Single changes to a minibinder against polyhydroxyalkanoic acid synthase

The target was a bacterial polyhydroxyalkanoic acid synthase, or possibly one domain of it. The site was mostly helical, with aromatic and aliphatic side chains set among positive charges, and it also took in strand and loop residues.

Target sequence: MATKSYRFEHKLDIDTALARLMPVLDSISLQYSLEKDMLAPQRVKYSRSGVDADVQVTDKEVVITVDLSWFLEKAIRSRVEDSLHKGIPPLLRS

Starting binder, 89 residues: NLLADLKELRSEIESYKASSGNQELFIYIQIIEYLIEQVKDSDADIAASLRSLRSLVYAAASASSKAEYRRYYRRVISNLDRIIEKASQ

Here is the predicted structure of the unmutated complex.
Amino acid sequence: MATKSYRFEHKLDIDTALARLMPVLDSISLQYSLEKDMLAPQRVKYSRSGVDADVQVTDKEVVITVDLSWFLEKAIRSRVEDSLHKGIPPLLRS
Amino acid sequence: NLLADLKELRSEIESYKASSGNQELFIYIQIIEYLIEQVKDSDADIAASLRSLRSLVYAAASASSKAEYRRYYRRVISNLDRIIEKASQ
């Protein structure tokens, strides 16, 4: 398994950040058949065999930790990074 | 190594043989595209075979019934086994 964390600063309150992020994350999770687990009101995990995506929202940042099996790491890591860097910041703008 | 990657893909897809969640196969489209990019300049025949496999996986993932899913799933496995045989030579 290969694990990387991605941090995105924001100036929103936590509820606003979650309200913008959750529909997008849920849509991606449906596309890839990920199981959703709300670990806390501001922390959600999406998982399937070979994928673990942990999303935690604080008052200052969103931290997304993506753990991929070796096979998926080499096949999709670049696409995951591109999607996060292009997709998350627009959701977090005031 | 292409052969090892194809065998791992086969192992991954086999785990969905009895799956009621056929949409779980959509991630393998991206893996097949990765494999196509790895071989397109060195083995056009395997690249073409991988493009055919991609179409079958898409059809299985988007199947509207269990019977349709099983028919495409069998074709996915059969096609993938032929590609593995080609890569073994």
């Amino acid at each position: 398994m290969a694990t990387k964390s991605y941090r995105f600063e924001h100036k929103l309150d936590i509820d606003t950040a979650l309200a913008r992020l959750m529909p997008v994350l849920d849509s991606i999770s449906l596309q890839y058949s990920l199981e959703k687990d709300m670990l806390a009101p501001q922390r959600v995990k999406y998982s399937r065999s070979g994928v673990d995506a942990d999303v935690q929202v604080t008052d200052k940042e969103v931290v997304i930790t993506v753990d991929l099996s070796w096979f998926l790491e080499k096949a999709i890591r670049s696409r995951v990074e591109d999607s996060l860097h292009k997709g998350i910041p627009p959701l977090l703008r005031s | 190594n292409l052969l090892a990657d194809l065998k791992e893909l086969r192992s991954e897809i086999e785990s969905y043989k009895a799956s009621s969640g056929n949409q779980e196969l959509f991630i393998y489209i991206q893996i097949i595209e990765y494999l196509i990019e790895q071989v397109k300049d060195s083995d056009a025949d395997i690249a073409a075979s991988l493009r055919s496999l991609r179409s079958l996986v898409y059809a299985a993932a988007s199947a509207s019934s269990k019977a349709e899913y099983r028919r495409y799933y069998r074709r996915v496995i059969s096609n993938l086994d032929r590609i593995i045989e080609k890569a073994s030579q």

All structures and effects here were computed, and none was confirmed by experiment.

The binder met the site with two helices. Helix 1 lay against the target's F71 and reached its K74 and R48. Helix 2 spanned the target's Y32, S33, R48, F71, L72, K74, A75 and R79. Each mutant carried one change to the running best, which at first was the starting binder.

The first mutant was Q30L, in helix 2. The binder's Q30 had hydrogen-bonded to the target's Y32 and rested against Y32 and R79. With Q30L, the binder likely ranked above the starting design. Leucine gave up the hydrogen bond but kept both neighbours and added the target's I76, while the binder's I27 gained contact with R48. A tyrosine ring, an isoleucine and the carbon stem of an arginine make a largely nonpolar patch, which probably suited leucine better than an amide. Q30L was carried forward.

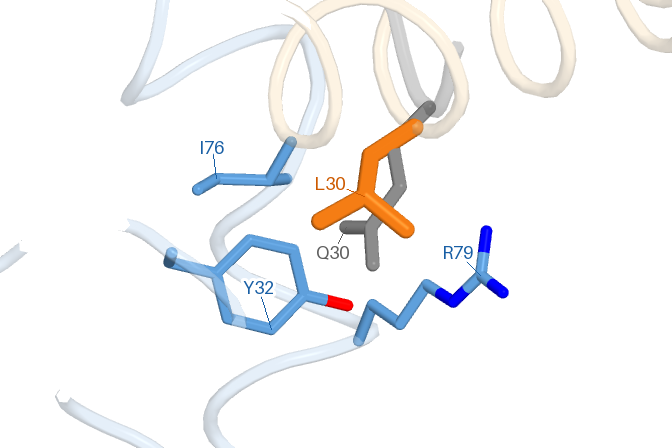
Q30L beside the target's Y32, I76 and R79, with the old side chain gray, the new one orange and target residues blue. The close-ups each come from a single predicted structure, whose polar contacts are dashed; the text goes by what most predictions agree on, which may be fewer bonds.

Y34E, further along helix 2, replaced a tyrosine that lay against the target's K74 and A75. Under this change, the interface was predicted to become weaker. Glutamate only grazed A75 and R79, and the binder's D5 lost its packing on F71, although I31 gained contact with A75. An acid might seem suited to the nearby positive charges, but it formed no salt bridge to repay the loss of the ring. Y34 stayed.

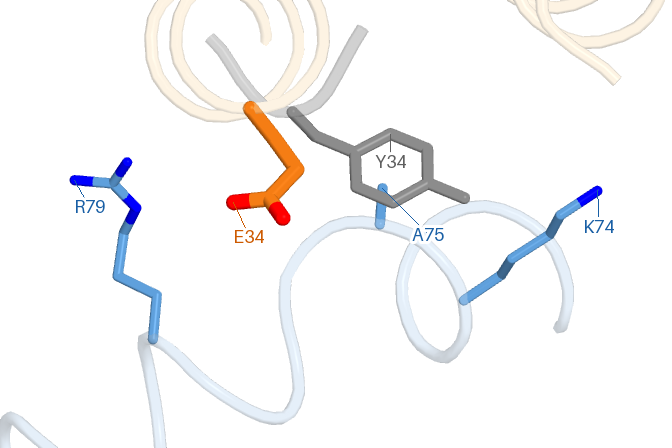
Y34E with the target's K74, A75 and R79.

E8Q removed the charge from a helix 1 glutamate that leaned on the target's F71. In the modelled complex, this variant bound about as favorably as the running best. Glutamine, nearly the same shape, leaned on F71 too, suggesting that the contact did not depend on a negative charge. The change was not kept.

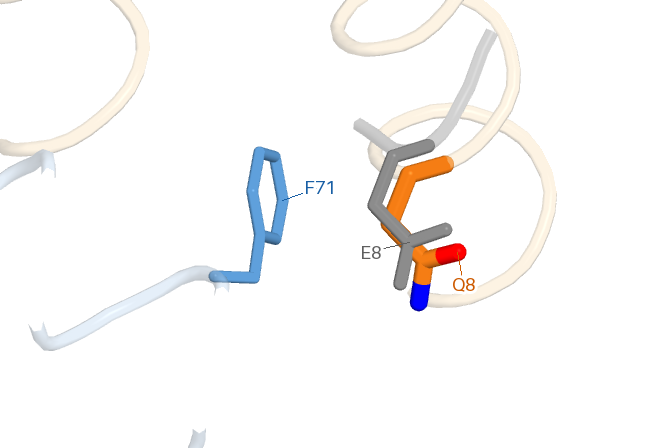
E8Q next to the target's F71.

E8W put a large aromatic ring in place of the same glutamate beside F71. With E8W, the binder likely ranked far below the running best. The complex no longer settled into a reliable arrangement, so no new contacts could be read. Tryptophan may have been too bulky and rigid for a spot that accepted slimmer, flexible side chains. E8 was retained.

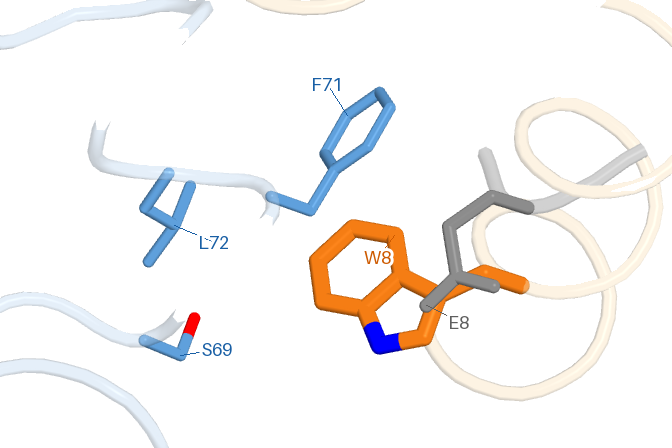
E8W with the target's S69, F71 and L72.

D5A shortened a helix 1 aspartate that touched the target's F71 and formed a salt bridge with its K74. Under D5A, the computed interface became much weaker, and the binder's placement on the target was uncertain. Alanine can neither pair with a lysine nor cover much of a ring, so it probably removed both interactions and offered nothing in exchange. The mutant was set aside.

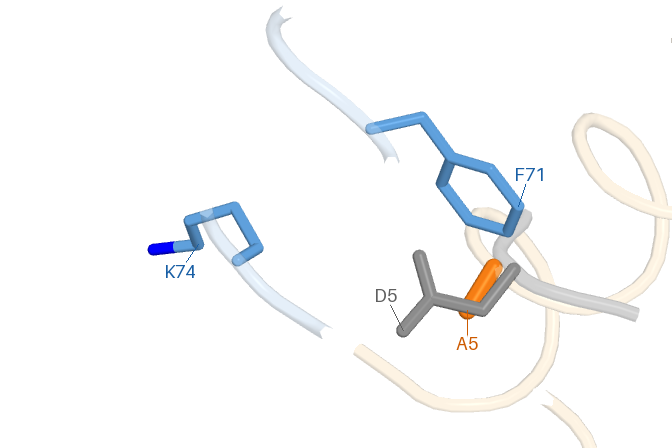
D5A near the target's F71 and K74.

L9F enlarged a helix 1 leucine that also sat against the target's F71. This variant was predicted to bind about as well as the running best. Phenylalanine kept the F71 contact. Elsewhere, the binder's E12 gained a salt bridge with R48 and its Q23 met the target's L30 and Q31, while its E24 lost a backbone hydrogen bond to R48. There seemed to be room for a larger hydrophobic residue, but no net benefit. L9 stayed.

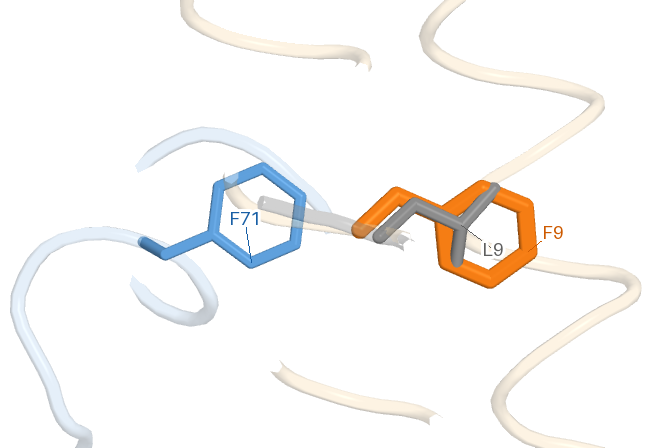
L9F alongside the target's F71.

E24K reversed a charge in helix 2, where the glutamate touched the target's S33 and hydrogen-bonded through its backbone to R48. With E24K, the binder likely ranked above the running best. Lysine made the same contacts, so they did not explain the gain. A backbone hydrogen bond can survive a change of side chain, but a positive charge near an arginine was not an obvious advantage. E24K joined Q30L in the running best.

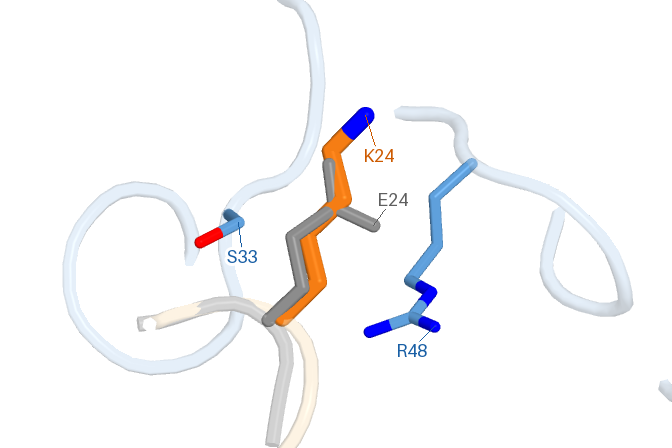
E24K with the target's S33 and R48.

L30Y returned to position 30, where leucine now nestled against the target's Y32 and I76. Under L30Y, the predicted interface became neither stronger nor weaker. Tyrosine held both contacts and reached R79, and the binder's I31 touched A75. Both leucine and tyrosine offer more nonpolar surface than the original glutamine, and leucine apparently supplied enough already. L30 remained.

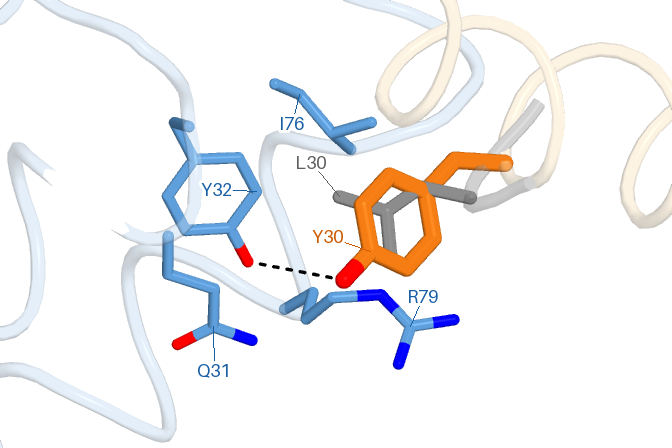
L30Y among the target's Q31, Y32, I76 and R79.

Y34F took only the hydroxyl from the tyrosine lying against the target's K74 and A75. In the modelled complex, this variant bound far less favorably than the running best. The ring kept both contacts, yet the binder's L9 came away from F71 and its K24 lost the backbone hydrogen bond to R48. The hydroxyl had shown no hydrogen bond to the target, so the local contacts did not account for the drop. The distant losses hinted that the whole binder had shifted. Y34 was kept.

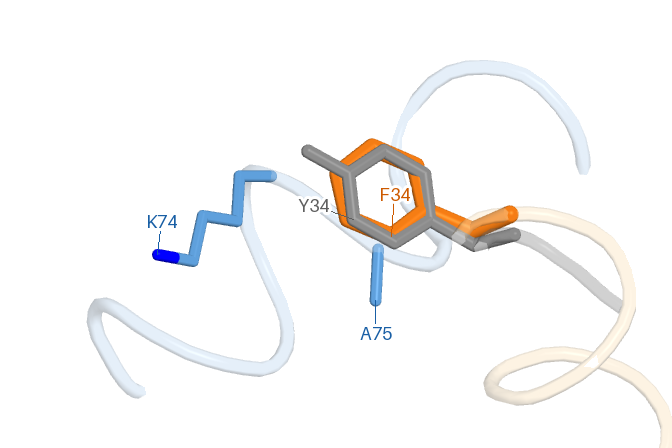
Y34F with the target's K74 and A75.

E12D trimmed one methylene from a helix 1 glutamate that rested on the target's F71. With E12D, the binder likely ranked far below the running best. Aspartate left F71 and formed a salt bridge with R48. The binder's Y16 and K24 both lost their hydrogen bonds to R48, and its L9 lost F71. New contacts from the binder's K24 backbone to S33 and its F26 to the target's Q31 did not compensate. Glutamate's extra length probably mattered for reaching the ring, and the new ion pair may have disturbed the arginine's other partners. E12 stayed.

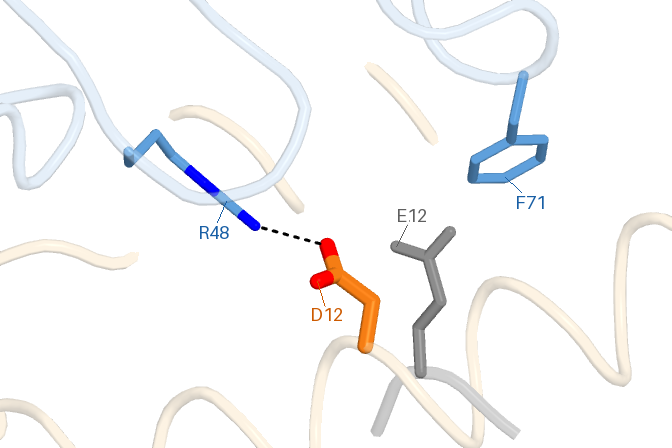
E12D with the target's R48 and F71.

D5M placed methionine where aspartate had touched the target's F71 and paired with its K74. Under D5M, the interface was predicted to become stronger. The salt bridge was gone, but methionine lay against W70, F71 and K74, and the binder's E8 also reached W70. A long, flexible, nonpolar side chain can fit along aromatic rings and a lysine's carbon stem. That packing seemed to more than replace the ion pair, as alanine had been too short to do. D5M was carried forward with Q30L+E24K.

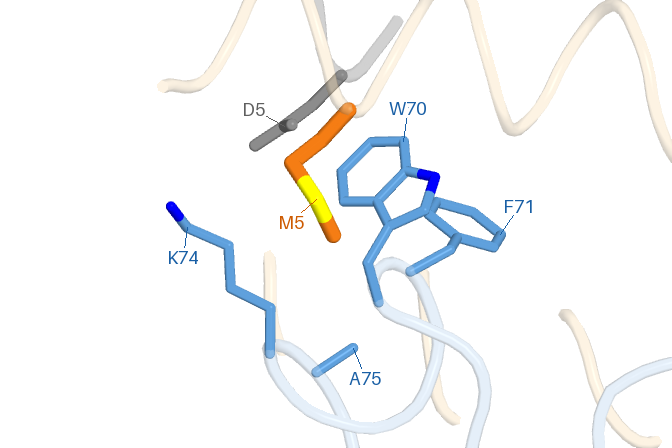
D5M beside the target's W70, F71, K74 and A75.

E8R reversed the charge of the glutamate that now touched both W70 and F71 on the target. In the computed complex, this variant bound about as favorably as the running best. Arginine kept F71 but not W70. With acidic, neutral and basic residues all tolerated, position 8 appeared to need a flexible side chain more than any particular charge. The running best was unchanged.

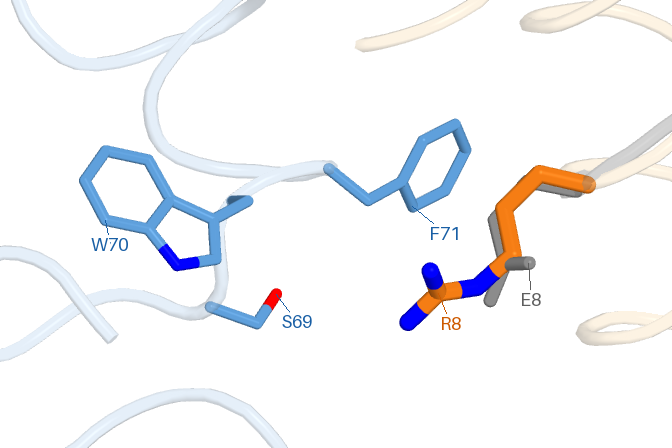
E8R with the target's S69, W70 and F71.

F26S replaced a helix 2 phenylalanine that only brushed the target's Q31 and Y32. With F26S, the binder likely ranked below the running best. Serine hydrogen-bonded to the backbone of Q31, and the binder's Y28 made a hydrogen bond to R48, so the contacts gave no clear reason for the decline. The ring may have shielded the interface edge or supported the binder's own fold, and serine is a poorer helix former. F26 was retained.

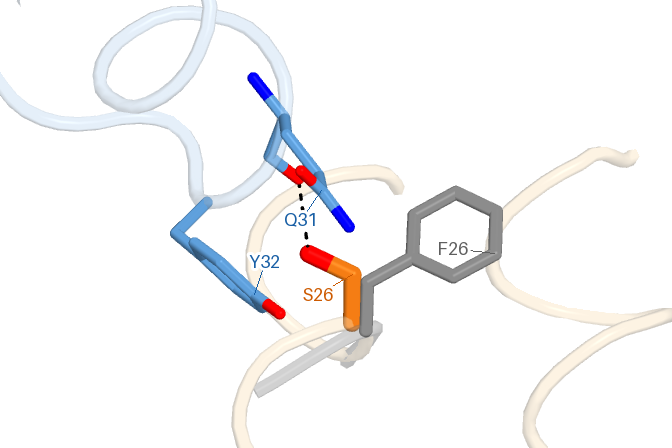
F26S near the target's Q31 and Y32.

L9V shortened the leucine that sat against the target's F71. Under L9V, the modelled interface became much weaker. Valine had no lasting contact with the target. Since leucine and phenylalanine both reached F71 and fared alike, the likely requirement was a hydrophobic side chain long enough to span the gap. L9 stayed in place.

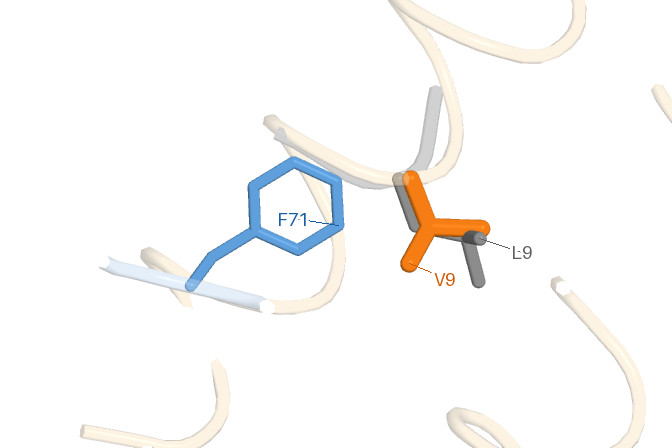
L9V and the target's F71.

M5Y swapped in a ring for the methionine lying against the target's W70, F71 and K74. This variant was predicted to bind less favorably than the running best. Tyrosine kept W70 and F71 and hydrogen-bonded to the F71 backbone, but it lost K74. Aspartate and methionine had each engaged that lysine, and each did better than the residue that replaced it without doing so, which suggested that reaching K74 mattered here. M5 was kept.

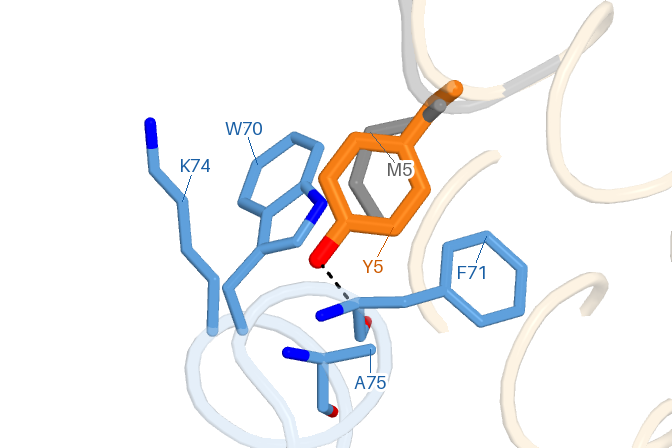
M5Y with the target's W70, F71, K74 and A75.

I31V removed one carbon from a helix 2 isoleucine that was tucked against the target's F71 and L72. With I31V, the binder likely ranked above the running best. Valine touched F71 and A75 instead, while the binder's I27 lost contact with L72 and its K24 with S33. The gain evidently did not come from added contacts. The smaller side chain may have let helix 2 seat more comfortably against the target's helix, though this was only an inference. I31V was carried forward.

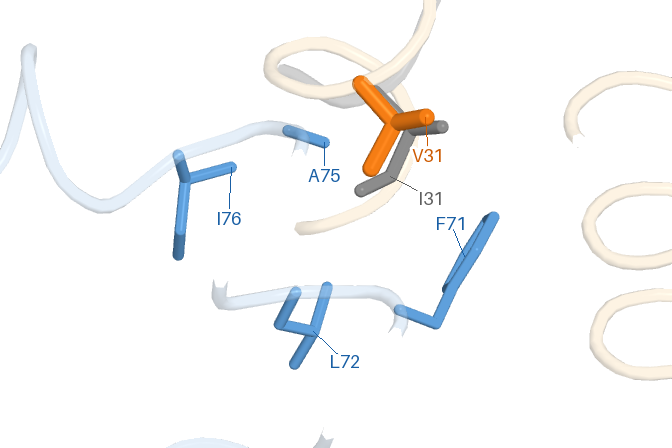
I31V among the target's F71, L72, A75 and I76.

Q23D changed a helix 2 glutamine that scarcely reached the target's S33. Under Q23D, the computed interface became neither stronger nor weaker. Aspartate hydrogen-bonded to S33 through both backbone and side chain. The binder's K24 also touched S33 and bonded to its backbone, and its Y28 bonded to R48. Hydrogen bonds along a loop often just replace bonds to water, which could explain why these brought no gain. Q23 remained.

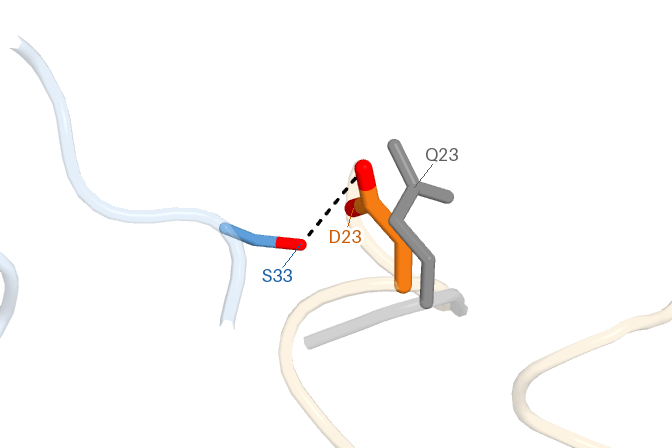
Q23D next to the target's S33.

Y28Q replaced a helix 2 tyrosine that rested on the target's F71 and had hydrogen-bonded to R48 in some earlier models. In the modelled complex, this variant bound less favorably than the running best. Glutamine made only glancing contact with F71, and the return of the binder's K24 to S33 did not offset that. The broad aromatic ring probably covered F71 in a way an amide could not. Y28 was kept.

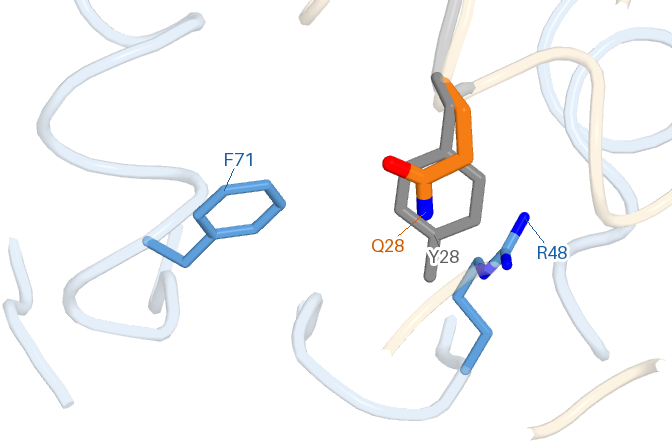
Y28Q with the target's R48 and F71.

The best design overall was D5M+E24K+Q30L+I31V. It was predicted to bind far better than the starting binder, and its interface was modelled with confidence.

Final sequence: NLLAMLKELRSEIESYKASSGNQKLFIYILVIEYLIEQVKDSDADIAASLRSLRSLVYAAASASSKAEYRRYYRRVISNLDRIIEKASQ

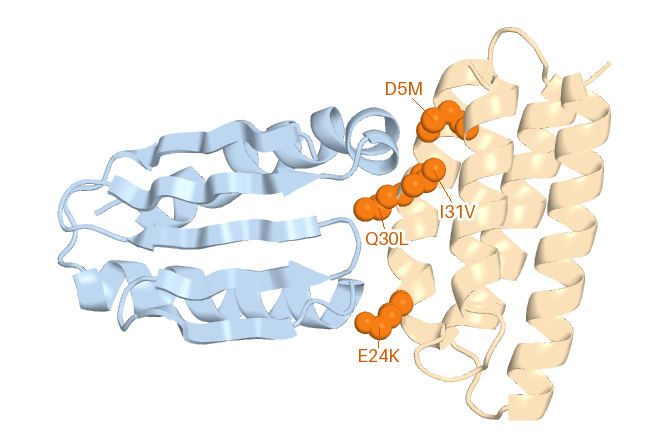
The whole final complex, with the target pale blue, the binder pale orange and the side chains that differ from the start as orange spheres.

The predictions favored a binder built around the target's F71, which M5, E8, L9 and E12 approached from helix 1 and Y28 and V31 from helix 2. Position 5 did best with a long, flexible, nonpolar side chain that also reached K74. Position 8 accepted flexible residues of any charge, position 9 needed leucine or phenylalanine, and position 12 needed the length of glutamate. Position 28 favored its aromatic ring, and position 31 favored valine over isoleucine.

Around that centre, the predictions favored leucine or tyrosine at position 30 against the target's Y32, and tyrosine at 34 against its A75. Lysine at 24 and phenylalanine at 26 were preferred for reasons the contacts left unclear. The binder's Y16 and K24 backbone held R48, I27 touched Y32 and R48, and E33 paired with R79, although positions 16, 27 and 33 were never varied. The changes to avoid, by these predictions, were shortening the helix 1 side chains that reach F71, placing tryptophan at 8 or tyrosine at 5, replacing Y34 even with phenylalanine, and giving up nonpolar packing for an extra hydrogen bond or salt bridge.